# Side-chain changes in a minibinder against a DUF2868 domain-containing protein

The starting design was a helical minibinder of 68 residues that rested its second and third helices against a DUF2868 domain-containing protein from Gammaproteobacteria. All complexes were modelled, and all binding outcomes were predicted from them rather than measured.

Target sequence: MSGGDQAAGLRRWAETLAPDTAQAIIDDTATLTAVESTPTRVLMVVGLPGGDQASTTPVVEALQRWHAQGQRWVGDPLNWRVVPTQADSPHLAALVAQQRHWALWVGRDGEAFRRSYRLLKQLAEHGGPRRLLLVHPPLASRSGLLANLQQAAAGFLGFELWIVPANRREGQEA

Starting design: NEILDIMKRIVERQAEFAERNGLEAAASARSFLRELDEATDADVEDAKVEFNIHTNYFGHQLEELARQ

A model of the two together, with the target as the first chain:
Amino acid sequence: MSGGDQAAGLRRWAETLAPDTAQAIIDDTATLTAVESTPTRVLMVVGLPGGDQASTTPVVEALQRWHAQGQRWVGDPLNWRVVPTQADSPHLAALVAQQRHWALWVGRDGEAFRRSYRLLKQLAEHGGPRRLLLVHPPLASRSGLLANLQQAAAGFLGFELWIVPANRREGQEA
Amino acid sequence: NEILDIMKRIVERQAEFAERNGLEAAASARSFLRELDEATDADVEDAKVEFNIHTNYFGHQLEELARQ
Repeated sequence: MSGGDQAAGLRRWAETLAPDTAQAIIDDTATLTAVESTPTRVLMVVGLPGGDQASTTPVVEALQRWHAQGQRWVGDPLNWRVVPTQADSPHLAALVAQQRHWALWVGRDGEAFRRSYRLLKQLAEHGGPRRLLLVHPPLASRSGLLANLQQAAAGFLGFELWIVPANRREGQEA
Repeated sequence: NEILDIMKRIVERQAEFAERNGLEAAASARSFLRELDEATDADVEDAKVEFNIHTNYFGHQLEELARQ
């Protein structure tokens, strides 16, 4: 049906992450020269386990994995600032106004997909983002489950979820 | 509600199968069955979505079992 559309949508989303460095403009103002430091790209993540103590390590590992697999939009994974965010935060609408890049963590456990759907319902109820990248551990045999979640979220909640395509670097050697 | 009853019967059979075969899905099926038992007619459309998500997960568990 629309497998190629997922890759195109992800590519378009990723292109918003690398704005042309318009330049260094000027100049004689010391604050402007701080722009030469490595740019920080913020990724707001819903659904990480641990609540207030959520570790961002699993997300960094996913970005590193995708970078190693040739997903160029990731860039240097260490330039990402990963920010855990609660789906029921009272500040969610304000955060959506300030931040453009959102992700939903989908775990590996048996409750992960229904829990993810419920988190999306909470986001919808609290003015959360409507477009999110799915971030997850390696799921070699579970691509159909991600697509099922994507379809349910689109059809029943109006979300646009983006899935990083499985990149088969070794598929030629069988 | 007839749709809820059908979903409950299916999920209960899935839970029983998963328990007999030691599948990870057993706990999630029982958890979902409890939620279906508490659902009302107003919950039916949401329950159908969650049923589809659960059933796809259960199918994945069956595929894993078949590879053993």

From binder helix 2, S28 lay against target G110 and E111, F32 against R114, and E35 formed salt bridges with R114 and R118. On helix 3, binder D46 paired with target K121, and binder E50 with R114, R118 and K121. Binder V49 and I53 covered the target's aromatic patch of F113, Y117 and F156. Further along, binder N52 and N56 hydrogen-bonded to target N148, binder Y57 met G110, and binder H60 reached S141, R142 and L145.

Each candidate was made from, and compared with, the current lead, meaning the best design up to that point.

## 1. Q61E

With Q61E in place, the target was predicted to be engaged far worse than by the starting design. Binder Q61, on helix 3, had no lasting target contact, and the variant could not be placed reliably. The contacts did not explain the loss, and the change was dropped.

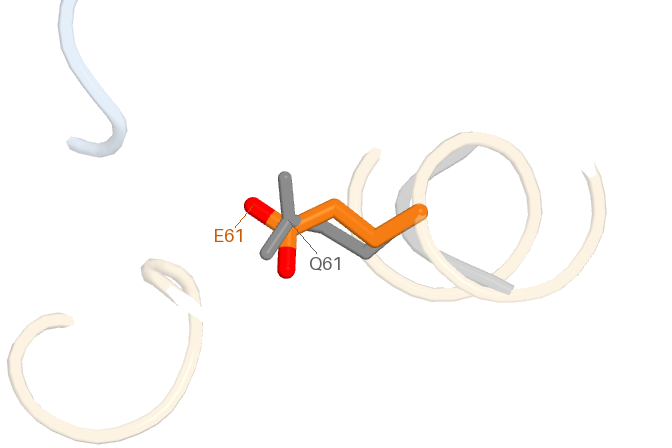
Q61E overlaid on the earlier pose, with the old side chain gray and the new one orange; target residues, blue elsewhere, are too distant to appear. These views use one predicted model apiece and draw its polar contacts as dashes; the description keeps to bonds found in a majority of the models.

## 2. H54F

What H54F did to predicted binding was strengthen it greatly. Histidine and phenylalanine at this helix 3 position both only grazed target R114, so direct contacts did not account for the gain. The less polar ring may have improved the binder's own packing. This candidate became the current lead.

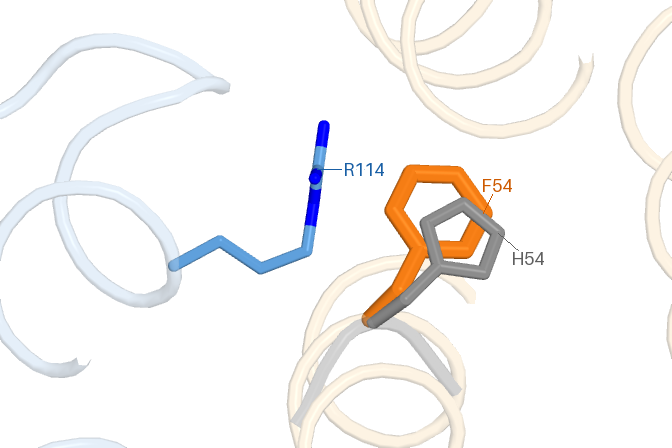
H54F beside target R114.

## 3. E24L

Where E24L was made, the binder's computed affinity slipped. On helix 2, E24 had formed a salt bridge with target loop residue R142, whereas leucine found no steady partner. Losing that charge pair was the likely cost, and E24 was kept.

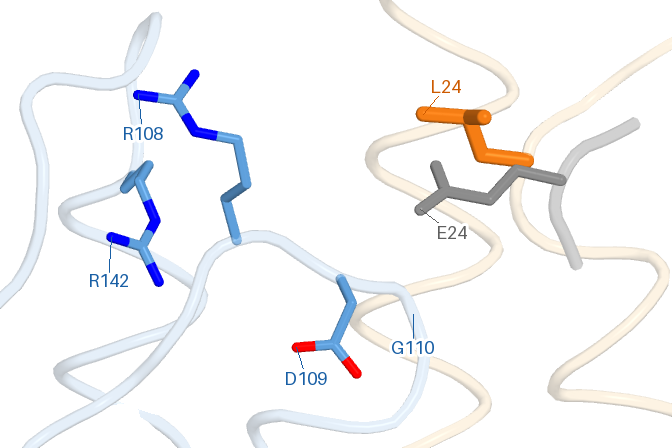
E24L with target R108, D109, G110 and R142.

## 4. I53Y

With I53Y in place, modelled engagement was far worse than for the current lead. I53 had projected from helix 3 against target F113, R114 and Y117, and the variant had no dependable pose. A long, rigid ring with a polar tip probably did not fit this largely nonpolar site. The change was discarded.

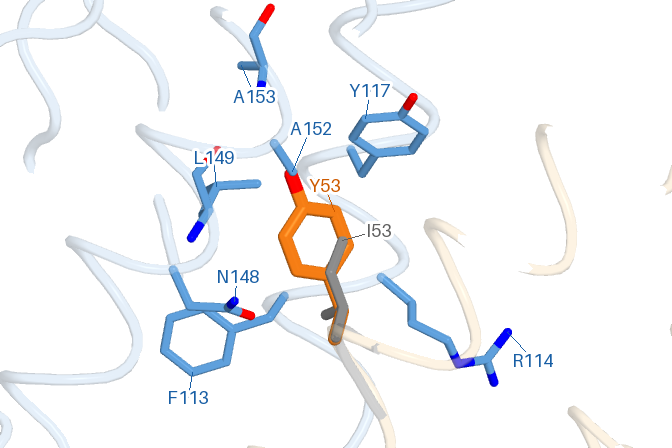
I53Y overlaid on the earlier pose, among target F113, R114, Y117, N148 and L149.

## 5. E50L

The predicted effect of E50L was to strengthen binding. In the current lead, E50 on helix 3 had formed salt bridges with target R114 and R118; leucine instead lay against R114 and Y117. The backbone of binder S28 gained a hydrogen bond to R114, while binder Y57 lost contact with target L145. Nonpolar contact with the tyrosine ring and arginine stem may have been worth more than the charge pairs. This candidate became the current lead.

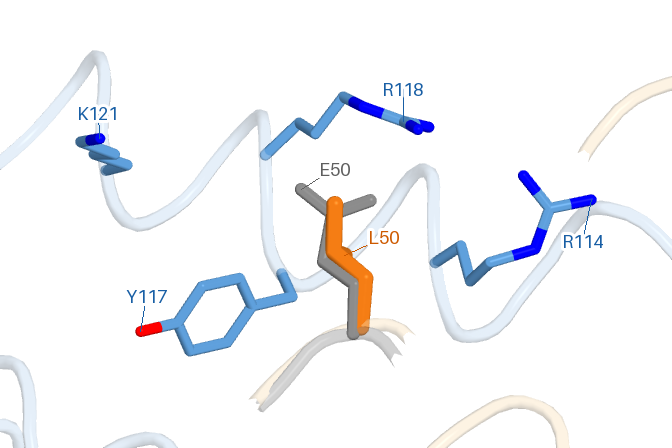
E50L with target R114, Y117, R118 and K121.

## 6. E35R

Where E35R was made, expected affinity fell steeply. E35, on helix 2, had paired with target R114 and R118 despite lying near the acidic target residue E111. No reliable complex emerged with arginine, plausibly because attraction to those basic residues had become repulsion. E35 stayed.

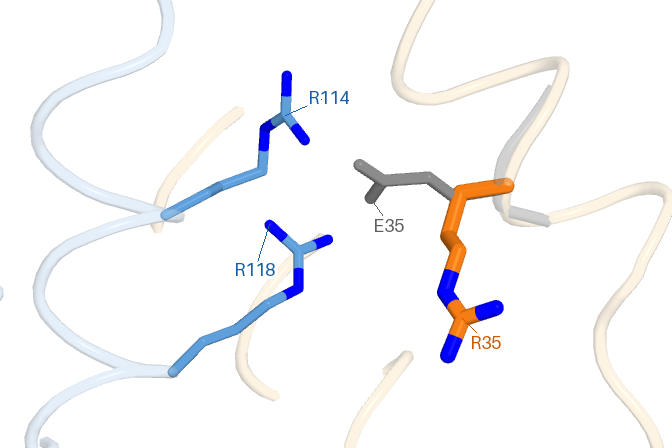
E35R overlaid on the earlier pose, with target R114 and R118.

## 7. H60E

With H60E in place, the target was engaged less well in the prediction. H60, late in helix 3, had hydrogen-bonded to target S141 and nestled against S141, R142 and L145. Glutamate kept only the L145 contact, and the salt bridge from binder E24 to R142 also disappeared. A ring capable of hydrogen bonding seemed to suit this loop better than a negative charge, and H60 was retained.

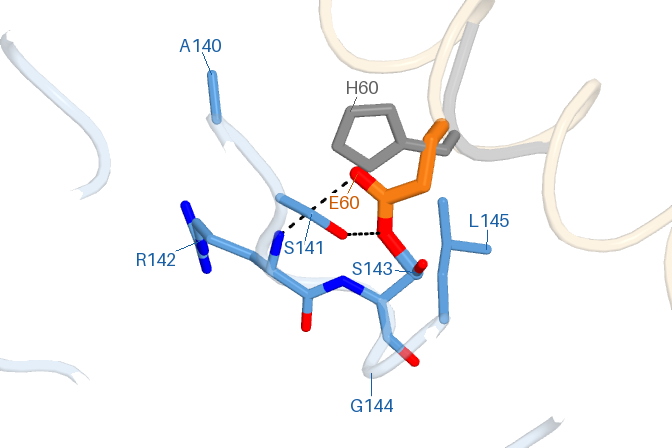
H60E along the target stretch from A140 to L145.

## 8. D46W

What D46W did to computed binding was weaken it severely. D46, early in helix 3, had leaned on target K121 and formed a salt bridge with it. The variant could not be positioned with confidence, perhaps owing to the lost charge, the added bulk or both. The current lead stood.

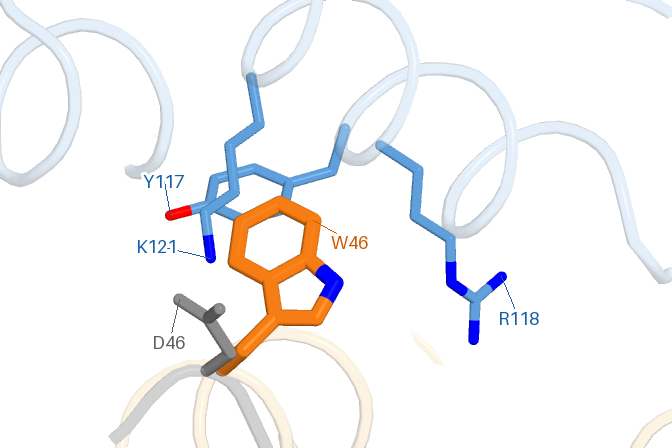
D46W overlaid on the earlier pose, with target Y117, R118 and K121.

## 9. N52H

Where N52H was made, predicted affinity declined. The amide of N52, on helix 3, had hydrogen-bonded to target N148, which histidine merely brushed. The ring presumably could not reproduce that geometry, and the change was not kept.

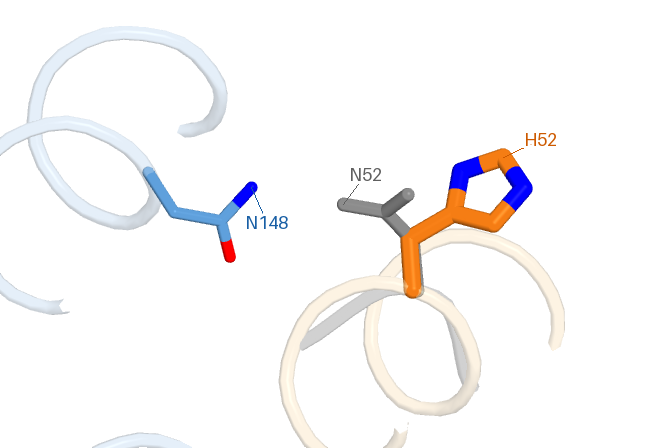
N52H beside target N148.

## 10. L50M

With L50M in place, the target was expected to be engaged far worse than by the current lead. Binder L50 had rested against target R114 and Y117, but methionine gave no trustworthy placement. The contacts did not explain so large a penalty for a mild change, especially as glutamate had supported a complex here. L50 remained.

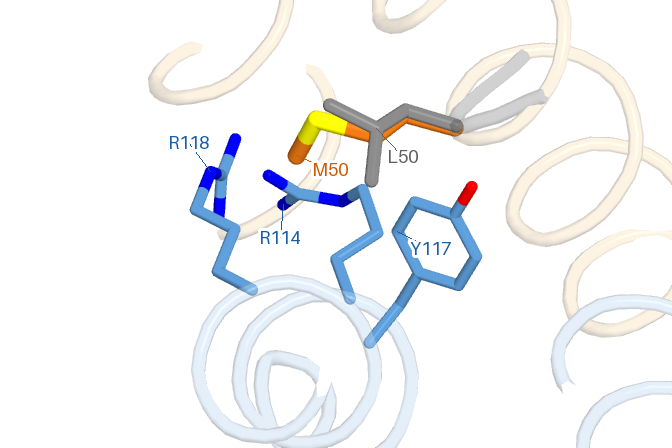
L50M overlaid on the earlier pose, with target R114, Y117 and R118.

## 11. I53L and Q61E

What I53L and Q61E together did to modelled binding was strengthen it. On helix 3, L53 kept the contacts with target F113 and Y117, left R114, and reached N148 and L149. Binder E61 formed a salt bridge with target R142, which glutamine had only skimmed, while binder N52 lost its hydrogen bond to N148.

Both changes entered the current lead, and neither could be credited separately. Q61E alone had fared very poorly in the starting design, so its effect appeared to depend on the surrounding sequence.

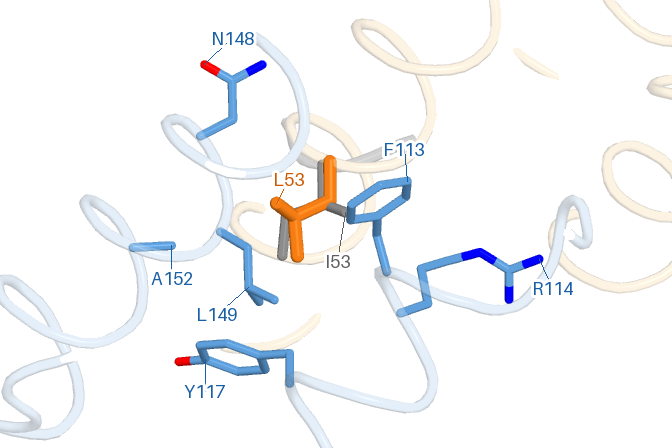
I53L among target F113, R114, Y117, N148, L149 and A152.

## 12. V49A

Where V49A was made, computed affinity was roughly preserved. Like valine, alanine at this helix 3 position touched target Y117 and F156. New contacts from binder K48 to target F156 and from binder L53 to target A152 may have offset the smaller side chain. With no clear gain, the current lead kept V49.

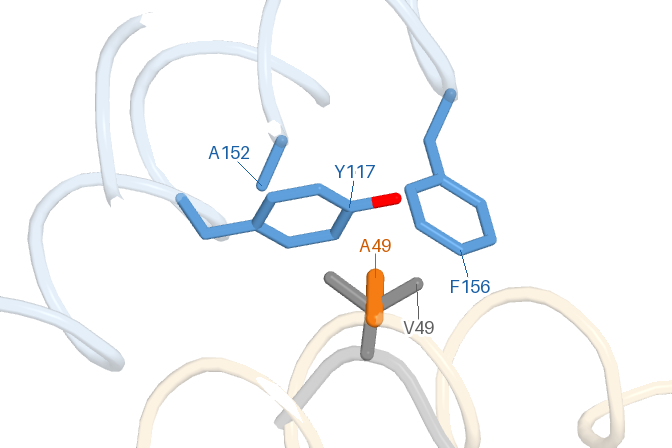
V49A with target Y117, A152 and F156.

## 13. V49W

With V49W in place, predicted engagement was far poorer. Binder V49 had fitted against target Y117 and F156, whereas tryptophan left the binding pose uncertain. Since alanine had been tolerated, the simplest inference was that the site lacked room for a large ring. The change was dropped.

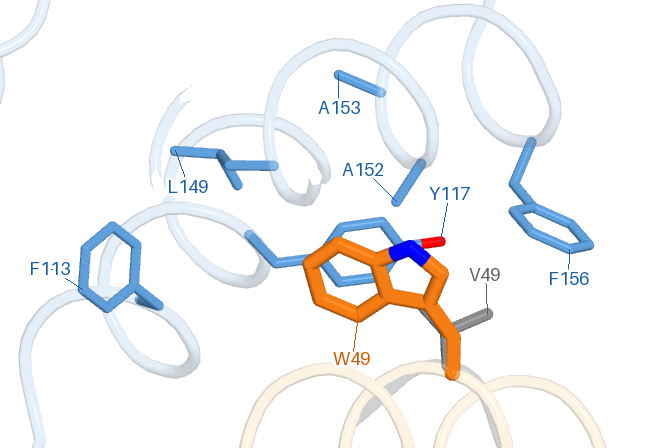
V49W overlaid on the earlier pose, near target F113, Y117, A152 and F156.

## 14. S28N

The expected effect of S28N was to weaken binding. S28, on helix 2, had sat against target G110 while its backbone hydrogen-bonded to R114. Asparagine bonded to the G110 backbone and to R114, and touched target E111, so the contacts showed no obvious deficit. A small residue may simply have suited this close approach better. S28 was kept.

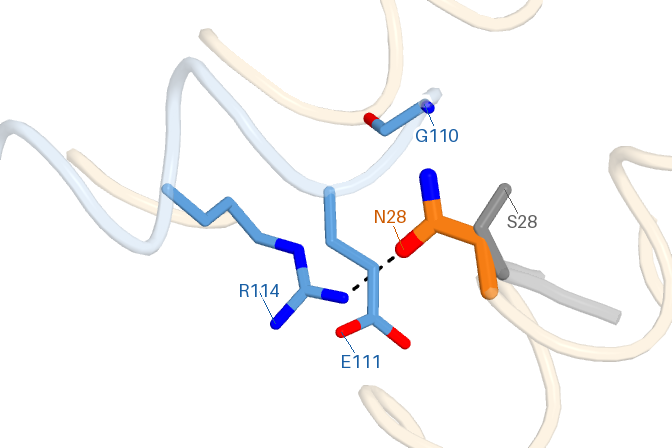
S28N with target G110, E111 and R114.

## 15. L50E

Where L50E was made, modelled affinity slipped. Restoring glutamate recovered the salt bridges to target R114 and R118 but gave up contact with Y117. Hydrogen bonds from the binder's S28 backbone to R114 and from binder E64 to target S141 were also lost. As in candidate 5, leucine's fit seemed to outweigh charge pairing, and L50 stayed.

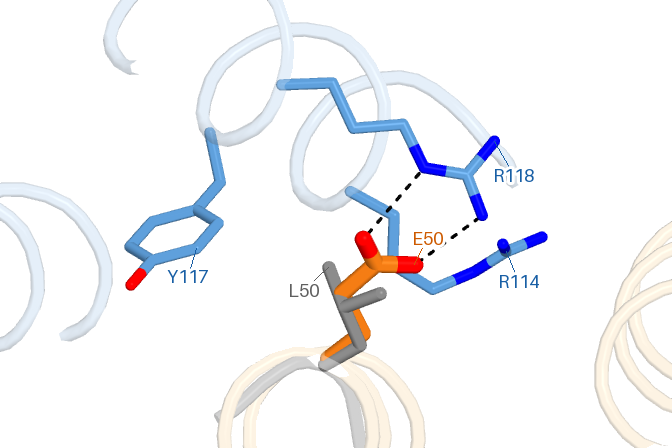
L50E with target R114, Y117 and R118.

## 16. F32V

With F32V in place, the target was predicted to be engaged far worse than by the current lead. Either residue at this helix 2 position contacted target R114, and binder L53 even gained contact with that arginine. The contacts thus left the loss unexplained, though the larger ring may have covered R114 more fully or braced the binder's helices. F32 was retained.

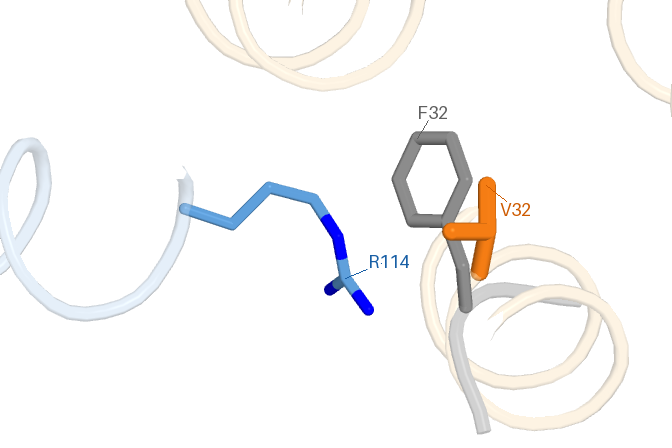
F32V beside target R114.

## 17. S28R and H60Y

What S28R and H60Y jointly did to computed binding was weaken it sharply. Binder S28 had lain against target G110 with its backbone bonded to R114, and binder H60 had held S141, R142 and L145. No credible pose was obtained for the pair. Arginine may have been repelled by R114, or tyrosine may have crowded the loop, but their effects could not be separated. Neither was carried forward.

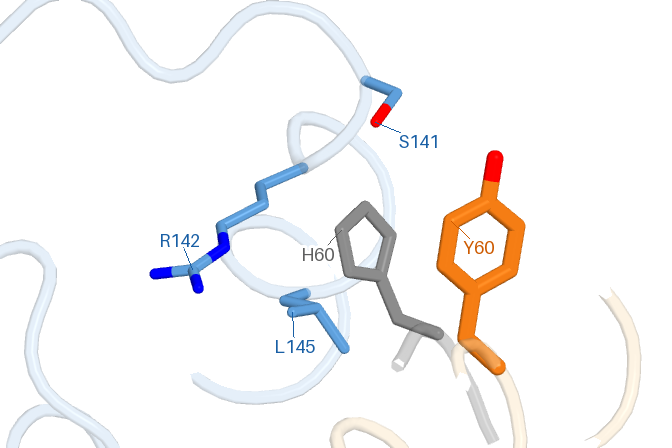
H60Y overlaid on the earlier pose, with target S141, R142 and L145.

## The final design and the target's preferences

The best design overall was candidate 11, carrying E50L, I53L, H54F and Q61E. It was predicted to bind far better than the starting design, and its interface was modelled with confidence.

Final design: NEILDIMKRIVERQAEFAERNGLEAAASARSFLRELDEATDADVEDAKVLFNLFTNYFGHELEELARQ

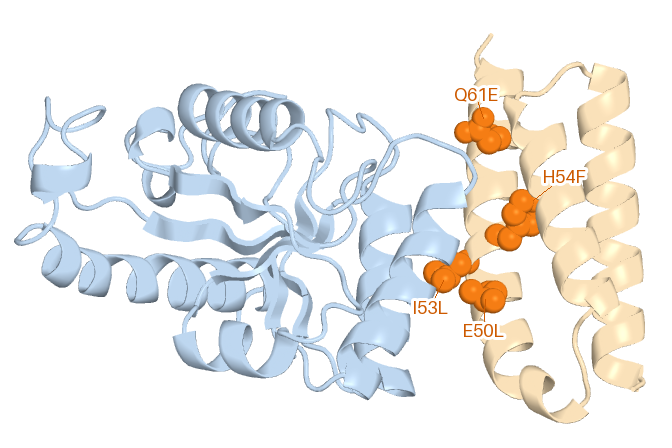
The final complex, with the target pale blue, the binder pale orange and side chains that differ from the start as orange spheres.

The predictions favored a nonpolar centre on binder helix 3: valine or alanine at 49 against target Y117 and F156, leucine at 50 against R114 and Y117, and a branched aliphatic residue at 53 against F113 and Y117. Phenylalanine was strongly preferred to valine at 32 and to histidine at 54, although target contacts did not show why.

Around that centre, they favored acidic binder residues facing basic target residues, with E35 at R114 and R118, D46 at K121, and E24 near R142. Binder E61 also paired with R142, but featured in a gain only alongside I53L. The target's loops were best met by a small serine at binder position 28 and histidine at 60, and asparagine was preferred to histidine at 52.

The predictions disfavored large aromatic residues at binder positions 46, 49 and 53, a positive charge at 35, and methionine at 50. They also disfavored glutamate at 50 and 60, where a well-fitting side chain appeared to matter more than a charge opposite the nearby target arginines.